# Antibody Fv variants against biotin carboxyl carrier protein

The starting design is an antibody Fv that sits across strands and adjoining loops of the biotin carboxyl carrier protein of acetyl-CoA carboxylase. All structures and outcomes here are computed predictions, and none comes from an assay.

Target: MAEIQSPLPGVFYRRPSPDKDPFVRDGDPVETGQVIGLIEVMKQFSEVQADTAGTLRAFEVEDGDMVNPGDVIAVVTES

Starting design: VH: QVQLVQSGAEVKKPGASVKVSCKAFGYTFTLFTIHWVRQAPGQGLEWVGWIEPDDGETNYAQKFQGRVTMTRDTSISTAYMELSRLRSDDTAVYYCARGVYLYKFINIWGQGTMVTVSS VL: DIQMTQSPSSVSASVGDRVTIACRASESVDKIFNWYQQRPGKAPQLLIYAADSLRSGVPSRFSGSGSGTDFTLTINSLQPEDFATYYCQQWYDDRSTFGGGTKLEIK

Predicted starting complex, target first:
Amino acid sequence: MAEIQSPLPGVFYRRPSPDKDPFVRDGDPVETGQVIGLIEVMKQFSEVQADTAGTLRAFEVEDGDMVNPGDVIAVVTES
Amino acid sequence: QVQLVQSGAEVKKPGASVKVSCKAFGYTFTLFTIHWVRQAPGQGLEWVGWIEPDDGETNYAQKFQGRVTMTRDTSISTAYMELSRLRSDDTAVYYCARGVYLYKFINIWGQGTMVTVSS
Amino acid sequence: DIQMTQSPSSVSASVGDRVTIACRASESVDKIFNWYQQRPGKAPQLLIYAADSLRSGVPSRFSGSGSGTDFTLTINSLQPEDFATYYCQQWYDDRSTFGGGTKLEIK
């Protein structure tokens, strides 16, 4: 099991905007480099990417939650 | 624990001003908007405005333009709403609430501050 | 400011019933539309954001739908804890407005 951690402090989002689908859902396959979420700091957005391939087992944070560097965002079962 | 804690109840006379404080705990104050929403006794919610704590930008409901001022002190993670030239129909509970900017929703509410305006 | 017309103003219903609450915006708000629950004597709480997304911890019997100007909150199989007042909200532009509220009462 690999943990995808936040690289930045900020506000976490699972979708690129409220009217769009999530980048990935729990249980979806993910590839290395695949965008799984966004972090906003002062209206500037940074992508959160999977750093391994596998199955995204669960997100540990909710839309609109604050995150700090090193916080676990999601767990991936490596393949 | 994420929470917003507001100042205590106020009793004011018509024509006075009131300033309500809202202190944030458990999160980085400048990452989220602060909304002010009021509710007169037995009535619905009425949006007063919001402030962005990082730069102090504000937006007020049209009804309150010229009477409301929203400010903040980022050093103590506190937002303020000042309402001037009070009248009896300003009697309400005033809530501060934390807004999430990208998705445009409010996810944390303060306990409310009762402001009573009577002669 | 965008007007939010909420109906009905009150509903009397029994446990187990399906309840539907409507809200209409005076102009399009796309999906920038939220539902809040307020229990007596408490501050409001977010139920649904982006018209149809449930906030974590909200029971699946709640659902939202709509886009543009017409929006609906549905409660399937009403439970005793659901007796509260429900408010819609738009925050499409820089200013927000709430609907007038719908009080849900036990029959």
């Amino acid at each position: 099991m690999a943990e995808i951690q936040s690289p930045l402090p900020g506000v976490f989002y699972r979708r690129p905007s409220p009217d769009k689908d999530p980048f990935v859902r729990d249980g979806d396959p993910v590839e290395t480099g695949q965008v799984i979420g966004l972090i906003e700091v002062m209206k500037q957005f940074s992508e959160v990417q999977a750093d391994t391939a596998g199955t995204l087992r669960a997100f540990e944070v909710e839309d609109g939650d604050m995150v700090n560097p090193g916080d676990v965002i999601a767990v991936v079962t490596e393949s | 624990q994420v929470q917003l804690v507001q100042s205590g109840a106020e009793v004011k006379k018509p024509g006075a001003s009131v300033k309500v404080s809202c202190k944030a705990f458990g999160y980085t104050f400048t990452l989220f908007t602060i909304h002010w929403v009021r509710q007169a006794p037995g009535q619905g919610l009425e949006w007063v405005g919001w402030i962005e704590p990082d730069d102090g930008e504000t937006n007020y409901a049209q009804k309150f333009q010229g009477r409301v001022t929203m400010t903040r002190d980022t050093s103590i993670s506190t937002a303020y709403m000042e309402l001037s030239r009070l009248r009896s129909d300003d009697t309400a509970v005033y809530y501060c609430a934390r807004g999430v900017y990208l998705y445009k929703f409010i996810n944390i509410w303060g306990q409310g501050t009762m402001v009573t305006v009577s002669s | 400011d965008i007007q939010m017309t909420q109906s009905p103003s009150s509903v009397s219903a029994s446990v187990g019933d399906r309840v539907t609450i409507a809200c209409r915006a005076s102009e399009s708000v796309d999906k920038i539309f939220n539902w809040y629950q307020q229990r007596p004597g408490k501050a409001p709480q977010l139920l649904i954001y982006a018209a149809d997304s449930l906030r974590s911890g909200v029971p699946s019997r709640f659902s939202g739908s709509g886009s543009g100007t017409d929006f609906t909150l549905t409660i399937n199989s009403l439970q005793p804890e659901d007796f509260a007042t429900y408010y819609c909200q738009q925050w499409y532009d820089d200013r927000s407005t709430f609907g007038g509220g719908t009080k849900l009462e036990i029959k």

Binder residues are marked HC (heavy chain) or LC (light chain), and unmarked residues belong to the target. Numbering is sequential along each chain.

In CDR-H1, HC Y27, HC L31 and HC F32 gather around target M66, and the latter two also reach V11. CDR-H3 surrounds Y13 with HC V100, HC L102 and HC Y103, while CDR-H2 meets M42 and K43. The light chain rests against P18 and makes polar contacts with R15, E62, D63 and D65.

## LC A50->T

LC A50->T, in CDR-L2, leaves computed binding about level, so the starting design stays. Threonine lies against P18 as alanine does. Elsewhere, HC Y101 gains contact with E40, while LC R55 loses its salt bridge to D65 and its hydrogen bond to the D63 backbone.

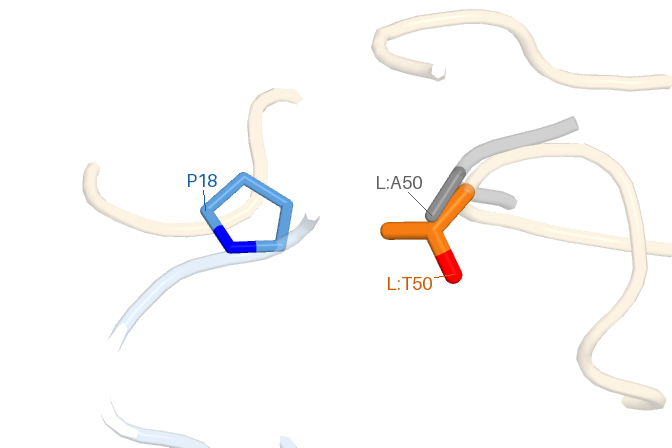
LC A50->T is shown beside P18, with the old side chain gray, the new one orange and the target blue. Only one of the repeated predictions is pictured each time, with dashes for its possible hydrogen bonds; only those that persist from model to model count as bonds in the text.

## HC F32->L / HC Y101->F

The design with HC F32->L / HC Y101->F ranks worse than the start and is dropped. Originally HC F32 covers V11 and M66, and HC Y101, in CDR-H3, leans on K43. The pair removes a ring and a hydroxyl, but the variant cannot be placed reliably, so contacts cannot explain the loss.

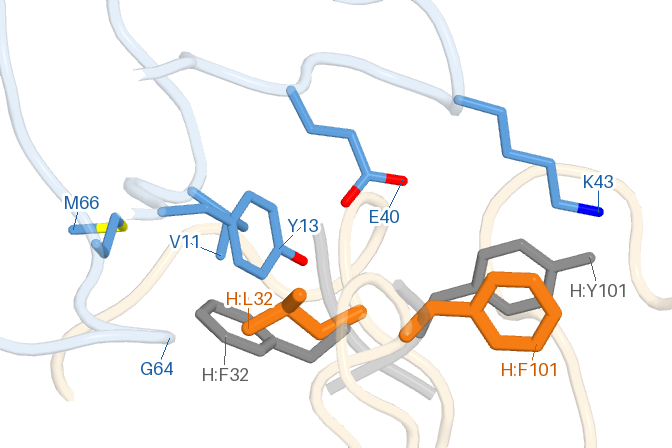
HC F32->L / HC Y101->F is overlaid on the earlier design's pose, near V11, M66, E40 and K43.

## HC L31->F

HC L31->F brings a predicted gain and gives the best design so far. Leucine touches G10, V11 and M66, whereas phenylalanine touches P9, G10 and M66. HC Y101 also picks up E40. Glycine leaves the strand's backbone exposed, and a flat ring plausibly covers it better than a branched side chain.

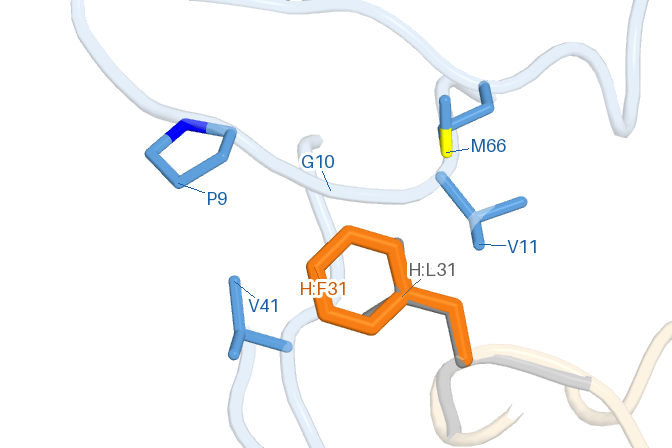
HC L31->F appears with P9, G10, V11 and M66.

## HC F32->V

With HC F32->V, computed binding goes down, and phenylalanine is retained. The ring spans V11 and M66, but valine reaches only M66. It is probably too short for this hydrophobic patch, even though HC V100 now meets V11 and LC R55 meets E62.

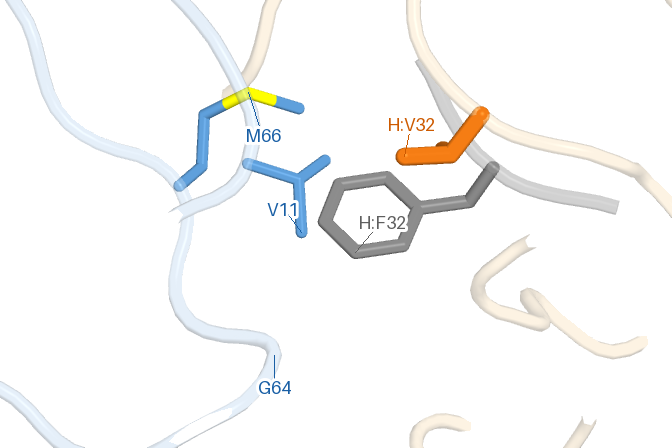
HC F32->V is drawn with V11, G64 and M66.

## HC Y103->K

HC Y103->K scores far below the best design so far and is set aside. Tyrosine nestles among Y13, R15, P18 and D63, hydrogen bonding to D63 and the R15 backbone. The lysine variant has no dependable modelled pose. A positive charge near R15, with less nonpolar surface, is one possible cause.

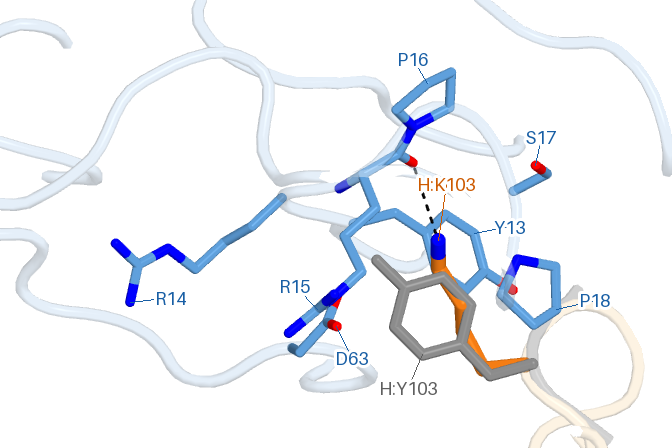
HC Y103->K is shown among Y13, R15, P18 and D63.

## HC N107->G / LC A50->S

HC N107->G / LC A50->S makes little difference to the prediction, and neither replacement is kept. In CDR-H3, the asparagine only grazes G64, and glycine makes no lasting contact. Serine sits more loosely against P18 than alanine does, and HC Y101 loses contact with E40. Both replaced side chains appear peripheral.

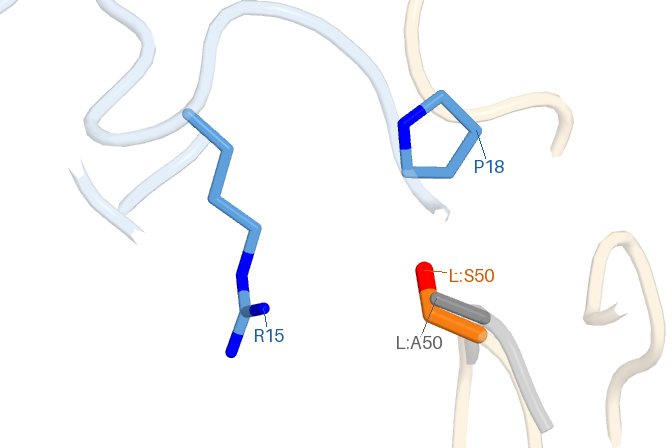
LC A50->S is drawn beside R15 and P18.

## HC Y103->L

HC Y103->L comes out far ahead in the prediction and is carried forward. Leucine gives up tyrosine's hydrogen bonds but still contacts Y13, R15, P18 and D63, and it adds S17. Neighbouring HC L102 now reaches P16. A snug nonpolar fit against this loop seems to matter more than those hydrogen bonds, which must compete with water.

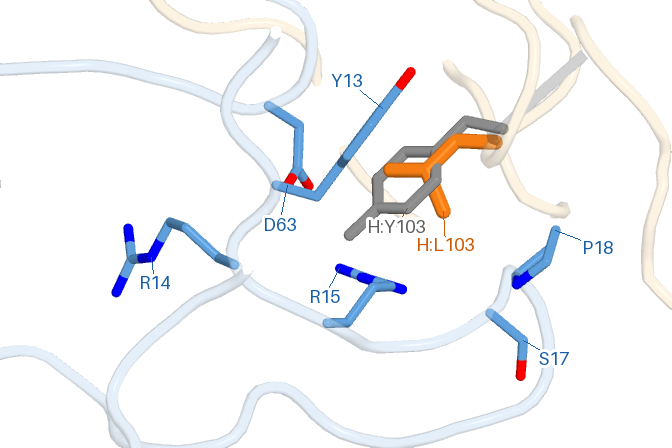
HC Y103->L appears with Y13, R15, S17, P18 and D63.

## HC F32->Y / HC Y101->R

Computed binding goes up with HC F32->Y / HC Y101->R, and both replacements enter the best design so far. Tyrosine preserves the ring's contact with V11 and M66 and adds hydrogen bonds to the backbone of G64 and M66.

HC Y101 lies against E40, K43 and F45. The arginine replacing it forms a salt bridge with E40 and stays against K43, despite their like charges. HC D55 also pairs with K43, and HC F31 gains V11. Either replacement could account for the gain, since neither is tested alone.

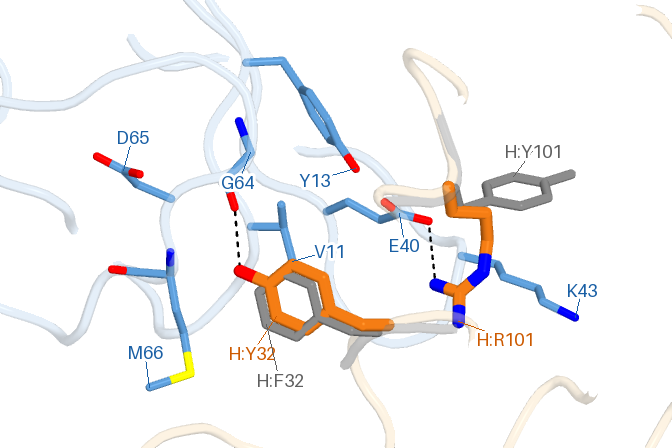
HC F32->Y / HC Y101->R is shown with V11, G64, M66, E40 and K43.

## LC S56->T

LC S56->T ranks about even with the best design so far, so serine stays. Both side chains hydrogen bond to E62 from CDR-L2. Threonine, with its extra methyl group, also rests against that glutamate, to no evident benefit.

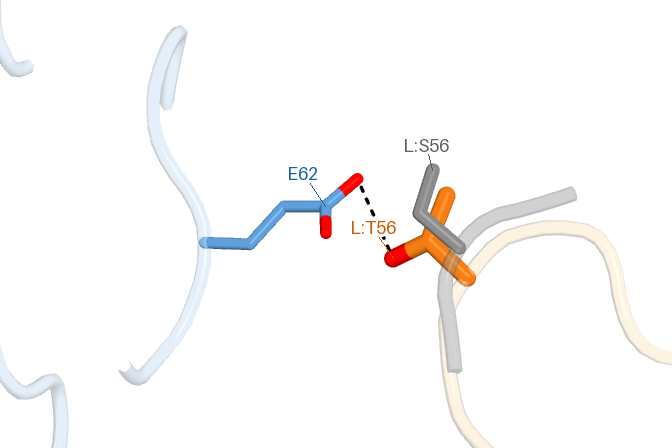
LC S56->T is drawn next to E62.

## HC Y27->R / HC R101->K

HC Y27->R / HC R101->K produces a predicted loss and is not kept. HC Y27 lies on M66, whereas HC R27 finds no stable partner. HC T28 comes into contact with M66, but HC Y32 loses it. In CDR-H3, lysine merely brushes Y13 and E40, without arginine's salt bridge. Positive charge alone may not substitute for arginine's reach and shape, though the loss could arise at either site.

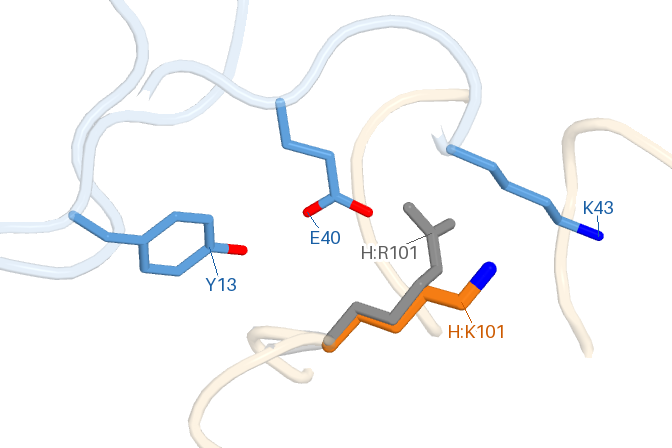
HC R101->K appears near Y13, E40 and K43.

## LC I32->L

Computed binding holds roughly steady with LC I32->L, and isoleucine remains. Both isomers touch P18 from CDR-L1, which suggests that this nonpolar contact is indifferent to where the side chain branches.

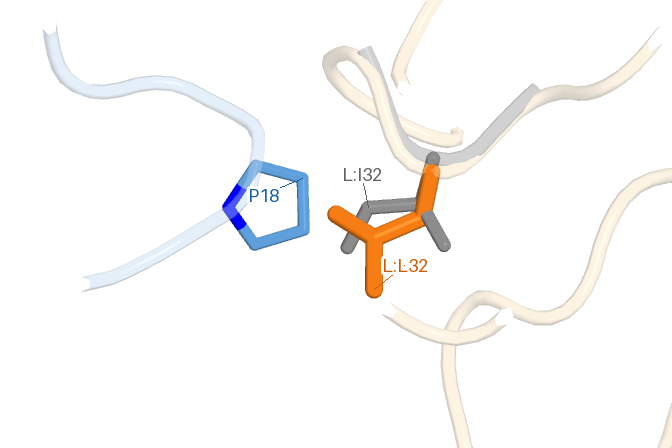
LC I32->L is shown against P18.

## HC Y27->V / HC L103->Q

HC Y27->V / HC L103->Q comes out behind in the prediction and is discarded. Valine scarcely reaches M66, where tyrosine rests. Glutamine keeps leucine's contacts with Y13, R15, P18 and D63 and hydrogen bonds to the R15 backbone, but it loses S17. HC F105 gains D63, while LC K31 leaves D19. Poorer cover of M66, a polar group in leucine's place, or both may be responsible.

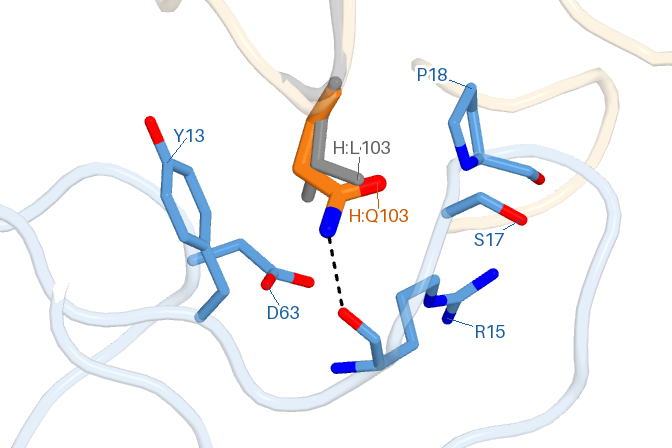
HC L103->Q is drawn among Y13, R15, S17, P18 and D63.

## HC F31->I

HC F31->I scores below the best design so far, which keeps its phenylalanine. Both residues touch G10, V11 and M66, so the contacts do not explain the difference. Because leucine also trails phenylalanine here, a preference for a broad, flat ring is a reasonable inference.

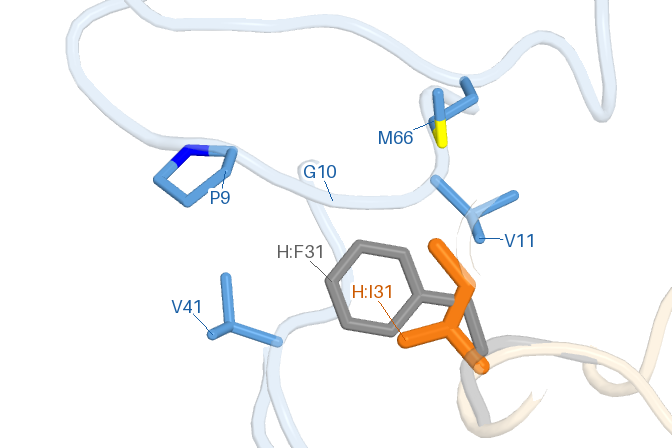
HC F31->I appears beside P9, G10, V11 and M66.

## HC L103->V

HC L103->V ranks worse, so leucine stays. Valine holds on to Y13, R15, P18 and D63 but misses S17. LC A50 also loses P18, while HC F105 gains D63. The shorter side chain probably fills the space along this loop less completely.

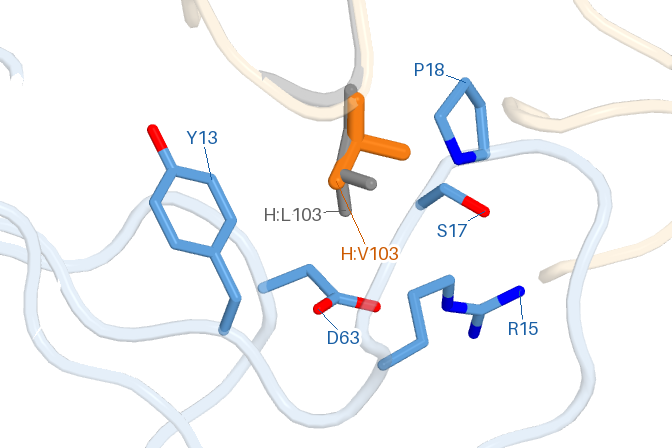
HC L103->V is shown with Y13, R15, S17, P18 and D63.

## LC R95->H

LC R95->H leaves the prediction essentially unchanged and is not adopted. Neither arginine nor histidine makes sustained contact with the target from this CDR-L3 position.

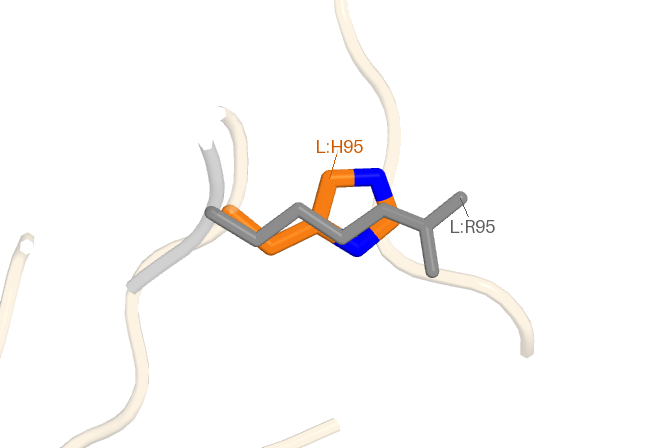
LC R95->H is shown with no target residue near enough to draw.

## HC L31->F / HC F32->Y / HC Y101->R / HC Y103->L

The best design overall combines HC L31->F / HC F32->Y / HC Y101->R / HC Y103->L with the original light chain. It ranks far better than the start in predicted binding, and its interface is modelled with confidence.

Final design: VH: QVQLVQSGAEVKKPGASVKVSCKAFGYTFTFYTIHWVRQAPGQGLEWVGWIEPDDGETNYAQKFQGRVTMTRDTSISTAYMELSRLRSDDTAVYYCARGVRLLKFINIWGQGTMVTVSS VL: DIQMTQSPSSVSASVGDRVTIACRASESVDKIFNWYQQRPGKAPQLLIYAADSLRSGVPSRFSGSGSGTDFTLTINSLQPEDFATYYCQQWYDDRSTFGGGTKLEIK

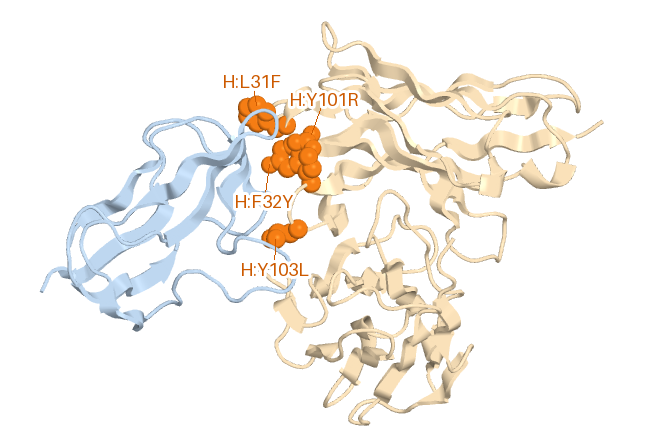
The final complex shows the target in pale blue, the binder in pale orange and the side chains that differ from the start as orange spheres.

## What the predictions favor

At HC 103, the predictions favor leucine, fitted between target Y13, D63 and the loop from R15 to P18. Valine does worse and tyrosine far worse, with lysine far below even tyrosine. Hydrogen bonds here do not guarantee a better rank.

Over G10, V11 and M66, the predictions favor aromatic side chains: phenylalanine at HC 31, and a ring at HC 32, where tyrosine can also bond to the target backbone. Smaller aliphatic residues are best avoided at both. The best design also has tyrosine at HC 27 against M66 and arginine at HC 101 paired with E40, although support for each comes only from double replacements.

HC V100 and HC L102 supply nonpolar contact with Y13, HC D55 pairs with K43, and the hydroxyls of LC Y49 and LC S53 meet D63 and R15, respectively. These positions are never varied, so their preferences remain open. Modest replacements at LC 32, LC 50, LC 56 and LC 95 barely move computed binding, which responds mainly to side-chain shape and chemistry in CDR-H1 and CDR-H3.